User: What surface does this nanobody cover on its target, a DNA/RNA non-specific endonuclease from Kribbella?

Target: MPIIELSTEEPDHKELLSRPPPDSTIRVDEQFLYDTDRAGRVVRAKAVLDVLDLKHPRDTRAQRALDDKLPGDHAGHIFARIFRGPIGKMNLTPMVGNSVNLSAYKKAENAWRAALEAGSEVEVQIDLVYRSDKNRPDLIAVRYSIDSVVTQLTIRNARQGRRGNTDAGS

Starting nanobody: QVQLVESGGGLVQAGGSLRLSCAASRSLYLLLLIGWYRQAPGKQRELVADILVDGNTEYADSVKGRFTIARDNAKNTAYLQMNSLKPEDTAVYYCNAITTDKRVKELWGQGTQVTVSS

The two are predicted to dock like this:
């Protein structure tokens, strides 16, 4: 399967980063890989994180434009700005703000940051699991390795206290 | 390709217990989620319980306190202990899992009959 190569130094990169083709693998700046499903939603993202860049720009426009956020969601970065994550909707996903973006997912990011500060690289794979037709994952799977030590966790992207696996008034 | 191997089930009197198991075969990575749905004749399939790789669990209200789900990550296997069974627990129980070995994929077992006699 051919990989679509994008460079953020090329003028047309923003359109592809915001509207990735379906059933594709896109590599950005030879570092960030994204796999899309039939609907063009990101289902897997992979990178080797090797640089901590506290001055990398934010993508406020894409965050506001991200579809299918629920009340209380953030437009969470798959690869945060400090890891030089690409600008655009392809690197964003709706996350429950308090329990996922600022908590469970943030804890993984803090581990990656600490590893980079210590001079290690971090291999990361994120899987986004969709149980509906929306661009909002129900589960976020995080797998990463630091110095050959693998960590794997799965995050429910739902509010606490929900009954069963439906949200329709239950 | 990942396959689910189910075991357990059968006929039991009300108040009795059964234990279901569901294991991944030929899996490279731990299943993100393993769980069970059930479906009685003429009814909608409903979640019974599931468990994430880190041990986080969810249960349907109708089984809370009577059913316990656990997983053994060394065997990539989940177990559903069903206690204090009632006739209304009678259904086909389907193992459900999510794999990431190749692509993110939802898997369903063939189902096992659980029958609780009154």

Reply: It covers a face made mostly of beta strands. The target offers a hydrophobic patch, V129, L139 and A141, along with charged residues such as R44, D127, R131 and R143, and a strand carrying Q152, T154 and R156. All three of the binder's CDR loops take part. Every structure and outcome here is computed, so each verdict rests on prediction rather than experiment.

User: With that nanobody as the baseline, what does L30G do?

Reply: Predicted affinity is essentially unchanged. In CDR1, L30 makes a backbone hydrogen bond to target Q152, whereas glycine holds no steady contact. The binder also loses Y29's packing against target R143 and T100's backbone bond to target R44. The contacts don't explain why these losses cost so little. The baseline keeps leucine.

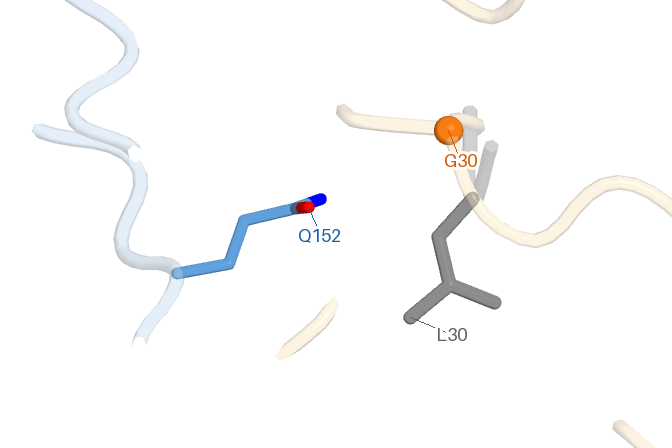
L30G near target Q152, with the old side chain in gray, the new residue in orange and the target in blue. Here and below, any dashes link polar atoms that lie close in one sampled model; the text follows the consensus of the predictions, so the two can differ.

User: What about E58N?

Reply: It is predicted to be tolerated, with no gain, so E58 stays. This CDR2 glutamate lies against target R156 and forms a salt bridge with it, while the shorter, neutral asparagine only grazes it. The bridge may be dispensable because binder D50 also pairs with that arginine.

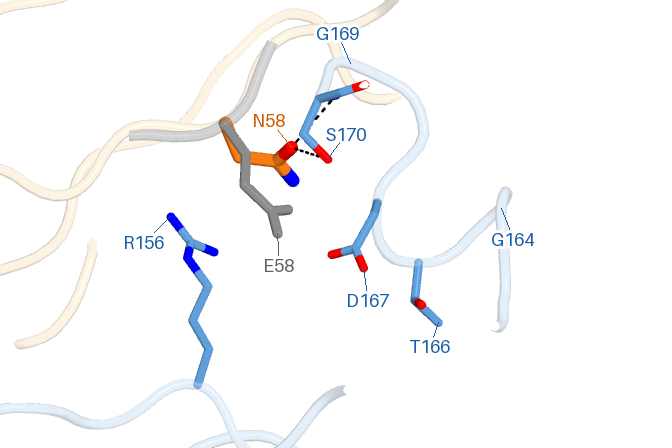
E58N with target R156, G164, T166 and D167.

User: And L32W, L33E, L52Y and R103Y together?

Reply: Predicted affinity falls sharply, and the design is dropped. In the baseline, CDR1's L32 and L33 rest on target A141 and L139, CDR2's L52 lies against target T154 and R156, and CDR3's R103 has no steady partner. The variant cannot be placed reliably on the target. Swapping packed leucines for bulky rings or a charge plausibly spoils the fit, but no single mutation can be blamed.

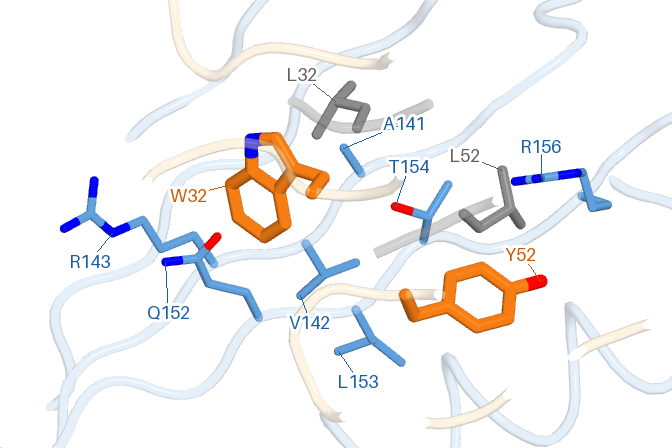
L32W and L52Y with target A141, R143, Q152, T154 and R156.

User: How does Y29H fare?

Reply: It is computed to be neutral, and the baseline stands. The CDR1 tyrosine leans on target R143, and the smaller histidine finds no lasting contact. That packing seems to contribute little in this design.

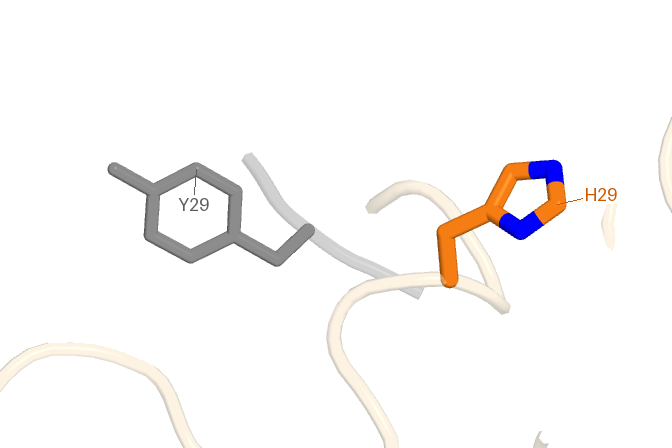
Y29H, with the old binder laid onto the new pose and no target residue close enough to draw.

User: What happens with D54L?

Reply: Predicted affinity holds about level. In CDR2, D54 only brushes target T154. Leucine packs against target L153, and binder L32 gains a backbone hydrogen bond to target T154. Pairing two leucines makes chemical sense, yet the added contacts bring no clear benefit, and the mutation is not kept.

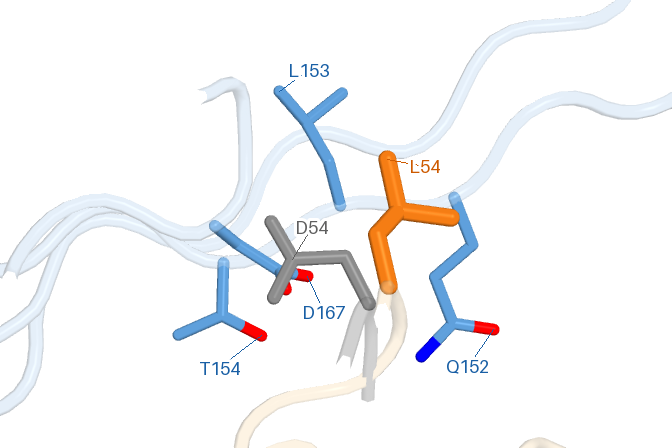
D54L with target Q152, L153 and T154.

User: What about combining Y29E, L33Y, D50Y and V104R?

Reply: That set is predicted to be severely damaging, so the baseline is unchanged. Before the mutations, Y29 and L33 pack against target R143 and L139, CDR2's D50 forms a salt bridge with target R156, and CDR3's V104 sits on target D127 and V129. Afterward there is no trustworthy pose to inspect. Removing the acid or putting a long, charged arginine beside the hydrophobic patch could hurt, though the four effects cannot be separated.

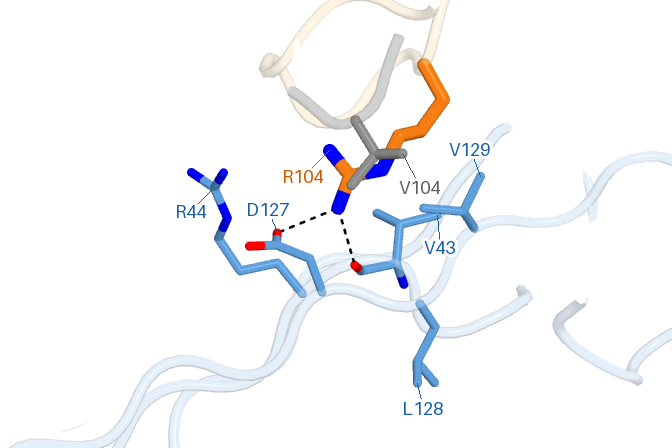
V104R with target V43, R44, D127, L128 and V129.

User: What does L33F do?

Reply: Predicted affinity increases, making this the new baseline. Phenylalanine keeps leucine's contact with target L139 and also reaches target R131, probably because a broad ring can cover both a leucine and part of an arginine. Elsewhere, binder L30 and V53 now pack against target Q152, and L32 gains a backbone bond to target T154. Y29 leaves target R143, and T100 loses its backbone bond to target R44 and its packing with target D127, so the benefit may reflect a wider adjustment.

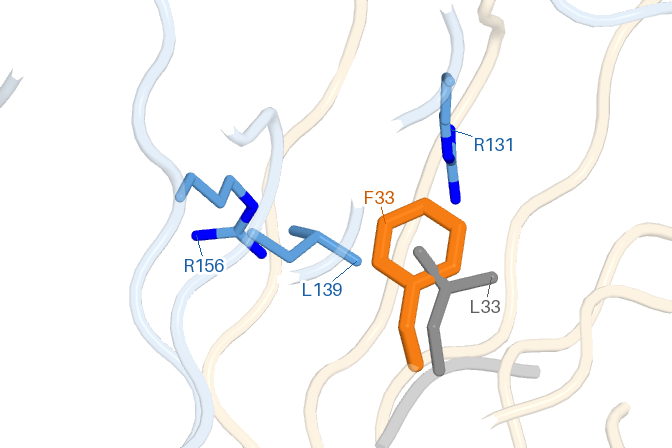
L33F with target R131, L139 and R156.

User: And Y29F with L32P?

Reply: The pair is computed to be favorable, and both CDR1 mutations join the baseline. F29 packs against target R143, where the tyrosine had no steady contact. P32 keeps leucine's contact with target A141 and its backbone bond to target T154, and packs against T154 instead of Q152.

The pose shifts. Binder L30 trades packing against target Q152 for a backbone bond, and T100 trades a side-chain bond to target R44 for backbone bonds to target R44 and Q125. Proline may stiffen the loop in a suitable shape, but neither mutation is tested alone.

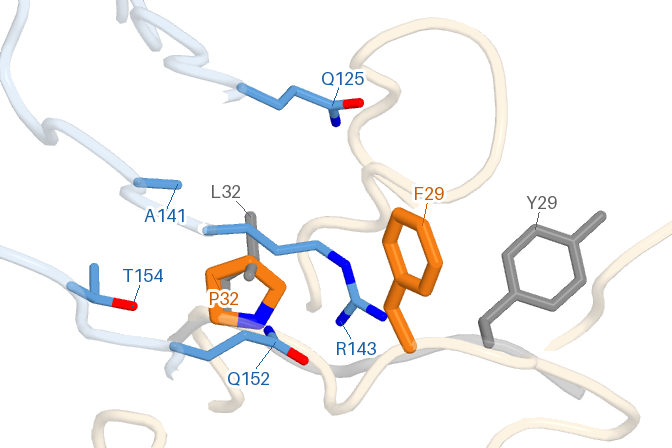
L32P and Y29F with target Q125, A141, R143, Q152 and T154.

User: How does F33P turn out?

Reply: Predicted affinity decreases steeply, and F33 is retained. The ring that covers target R131 and L139 is gone, and no dependable pose emerges. Proline has little reach, lacks a backbone NH and here directly follows another proline, so it may both uncover the patch and distort CDR1.

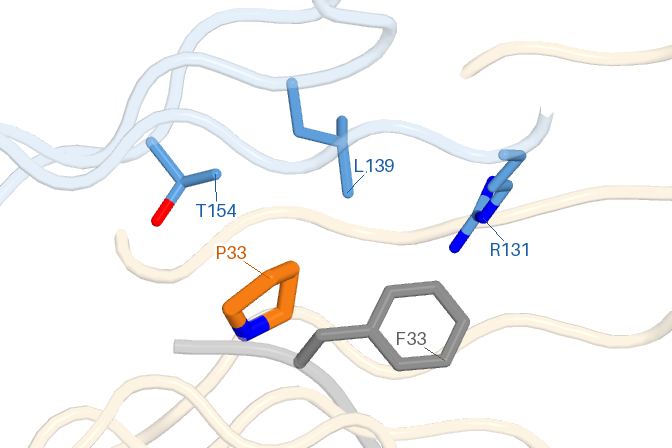
F33P with target R131, L139 and T154.

User: What about N56L?

Reply: The mutation is predicted to be tolerated but offers no advantage, so it is left out. In CDR2, N56 hydrogen-bonds to target R156 through both backbone and side chain. Leucine scarcely reaches that arginine, and binder T100 loses its bond to target Q125. These hydrogen bonds appear to be expendable.

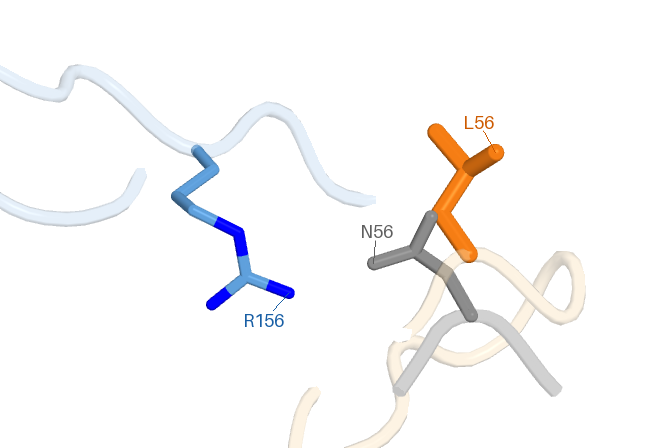
N56L beside target R156.

User: And P32Y?

Reply: It is computed to be strongly unfavorable, and proline stays. Tyrosine still touches target A141 and adds packing and a hydrogen bond with target D127, but it gives up proline's packing and backbone bond with target T154. The pose moves, separating binder F29 from target R143 and breaking the backbone bonds from L30 and T100 to target Q152 and Q125. The ring is probably too large for a site that accepts leucine or proline.

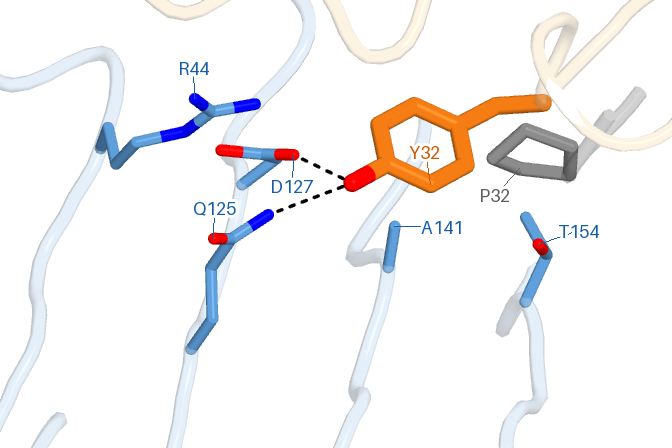
P32Y with target R44, Q125, D127, A141 and T154.

User: What does V53F do?

Reply: Predicted affinity falls a long way, so the baseline keeps valine. This CDR2 residue packs against both Q152 and L153 of the target. Phenylalanine holds only Q152, and binder T100 loses its bond to target Q125. A compact, branched side chain may fit this strand better, although such modest contact changes only partly explain so large a drop.

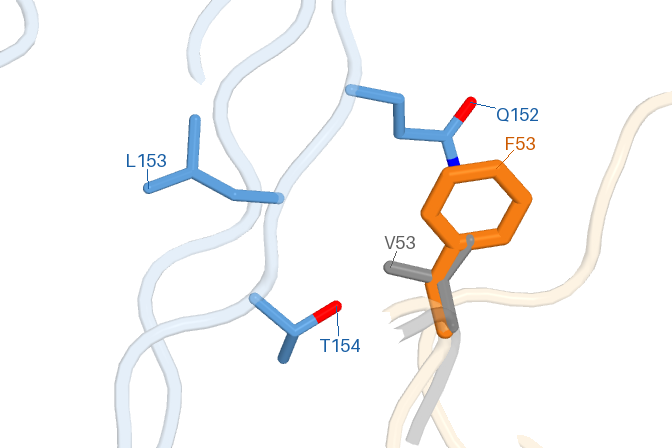
V53F with target Q152, L153 and T154.

User: What about F33E together with T100K?

Reply: This design is predicted to be highly damaging and is set aside. In the baseline, F33 covers target R131 and L139, while CDR3's T100 rests on target D127 and makes backbone bonds to target R44 and Q125. The new charges might look complementary to R131 and D127, yet the variant has no reliable placement. Losing hydrophobic cover over target L139 is one plausible cause, and the lysine may also contribute.

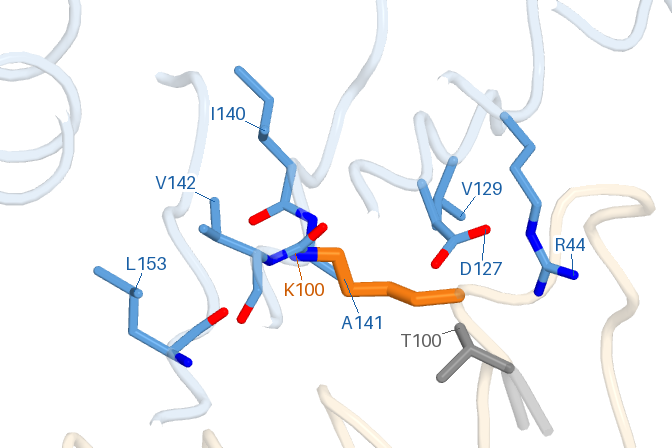
T100K, with the variant laid onto the earlier design's pose, near target R44, D127, V129 and A141.

User: How does L52F fare?

Reply: There is a large decrease in predicted affinity, and L52 remains. Leucine spans target T154 and R156, whereas phenylalanine touches only R156. The pose shifts: binder P32 moves from target A141 to L139, and the backbone bonds from L30 and P32 to target Q152 and T154 break. Binder F33 gains target V129, and D50 gains a salt bridge with target R131, but these don't compensate. The ring seems to push CDR1 out of alignment with the target strand.

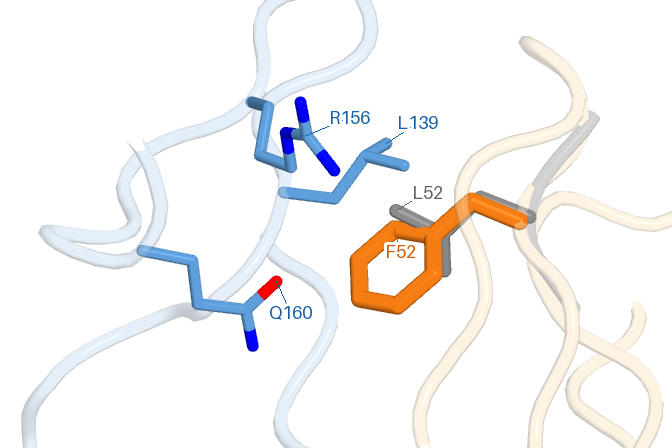
L52F, with the old binder laid onto the new pose, near target L139, R156 and Q160.

User: What happens with F33I, V53I, D54Q and V104I?

Reply: Predicted affinity rises, and all four enter the baseline. I33 keeps target L139 but lets go of R131. I53 holds target Q152 and L153 as valine does, and Q54 packs against L153, where aspartate had no steady contact. I104 stays on target D127 and adds target V43.

Binder F29 and L30 also gain packing with target Q152, while N56 loses its bonds to target R156. Slightly longer side chains at 53, 54 and 104 may fill gaps without crowding, but the credit belongs to the group.

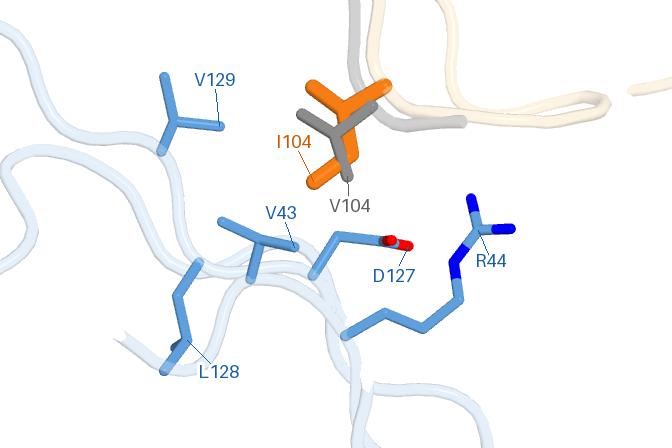
V104I with target V43, R44, D127, L128 and V129.

User: And T100R?

Reply: It is computed to be very unfavorable, so threonine is kept. Arginine preserves the backbone bond to target R44 and replaces packing against target D127 with a salt bridge. However, the pose shifts. Binder F29 and L30 lose their contacts with target Q152, including L30's backbone bond, although Q54 gains a bond to the backbone of target T154. Making room for the long side chain apparently costs more than the charge pair returns.

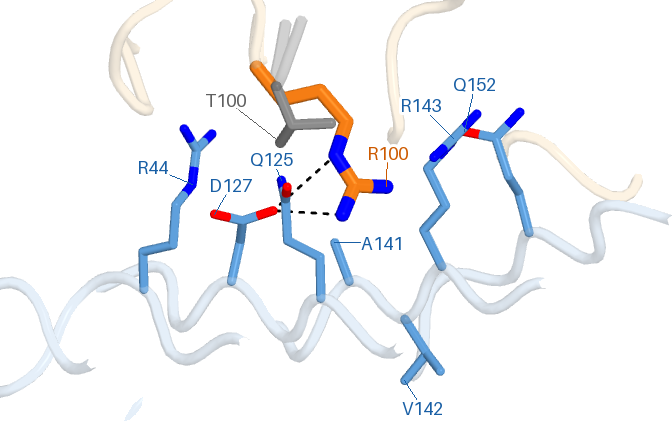
T100R with target R44, Q125, D127, R143 and Q152.

User: What does D101E do?

Reply: Predicted affinity hardly moves, and the baseline stands. In CDR3, D101 just skims target R143, and glutamate has no steady partner. Binder Q54 gains a bond to the backbone of target T154, while F29 loses target Q152. A neutral result fits a conservative swap at the fringe of the interface.

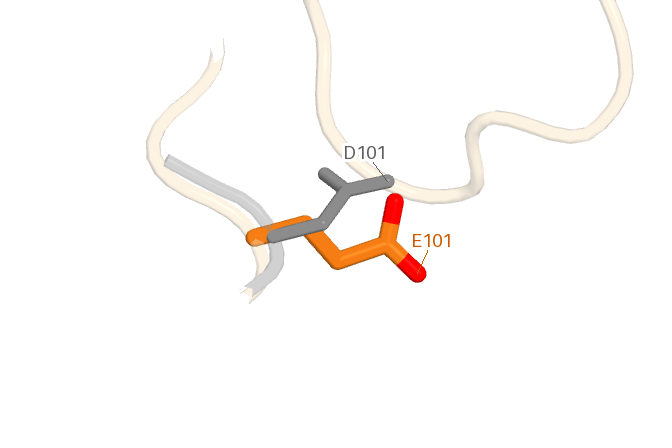
D101E, with no target residue near enough to draw.

User: What about K102R with R103Q?

Reply: The pair is predicted to be tolerated, without improvement, and is not adopted. In CDR3, residue 102 bonds to target R44 through its backbone, which lysine and arginine do alike, and residue 103 only grazes R44 in either form. Binder Q54 again gains its bond to the backbone of target T154, to no clear effect.

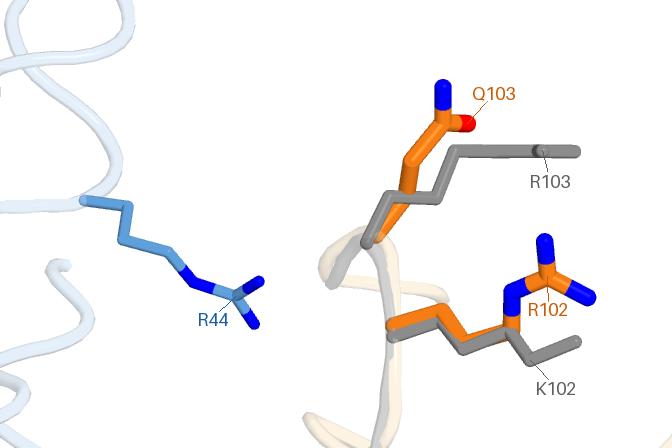
K102R and R103Q beside target R44.

User: Which design is best overall, and what does this target want from a binder?

Reply: The best carries Y29F, L32P, L33I, V53I, D54Q and V104I. Its predicted affinity is far above that of the start, and its interface is modelled with confidence.

Final design: QVQLVESGGGLVQAGGSLRLSCAASRSLFLLPIIGWYRQAPGKQRELVADILIQGNTEYADSVKGRFTIARDNAKNTAYLQMNSLKPEDTAVYYCNAITTDKRIKELWGQGTQVTVSS

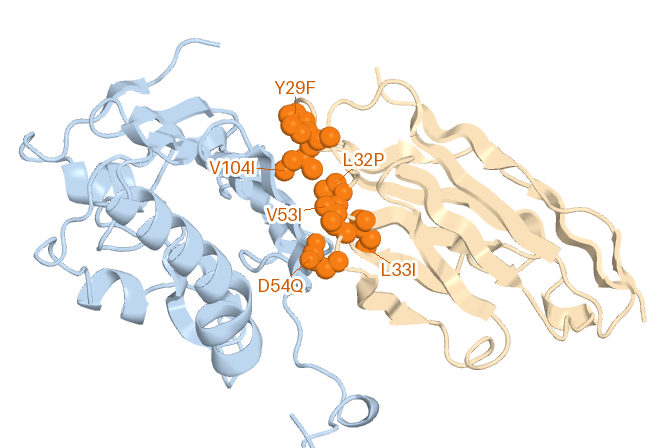
The whole final complex, with the target pale blue, the binder pale orange and side chains that differ from the start as orange spheres.

The predictions favor a CDR1 held against the target strand by backbone bonds from L30 to target Q152 and from P32 to target T154. They favor a compact nonpolar residue at binder position 32, over target A141, and a sizable hydrophobic one such as phenylalanine or isoleucine at 33, over target L139. In CDR2, leucine at 52 and valine or isoleucine at 53 suit the target strand from Q152 to R156. In CDR3, a small threonine at 100 and valine or isoleucine at 104 fit beside target D127, with backbone bonds from 100 and 102 to target R44. Binder D50 pairs with target R156 and I98 covers target V129, though neither is tested alone.

Binder positions 29, 54, 56, 58 and 101 to 103 look more forgiving, as does the side chain at 30 in the starting design. The predictions argue against aromatic rings at 32, 52 or 53, proline at 33 and arginine at 100, and less certainly against an acid at 33. Overall they favor snug, moderately sized side chains over bulk or new salt bridges that pull CDR1 off the target strand.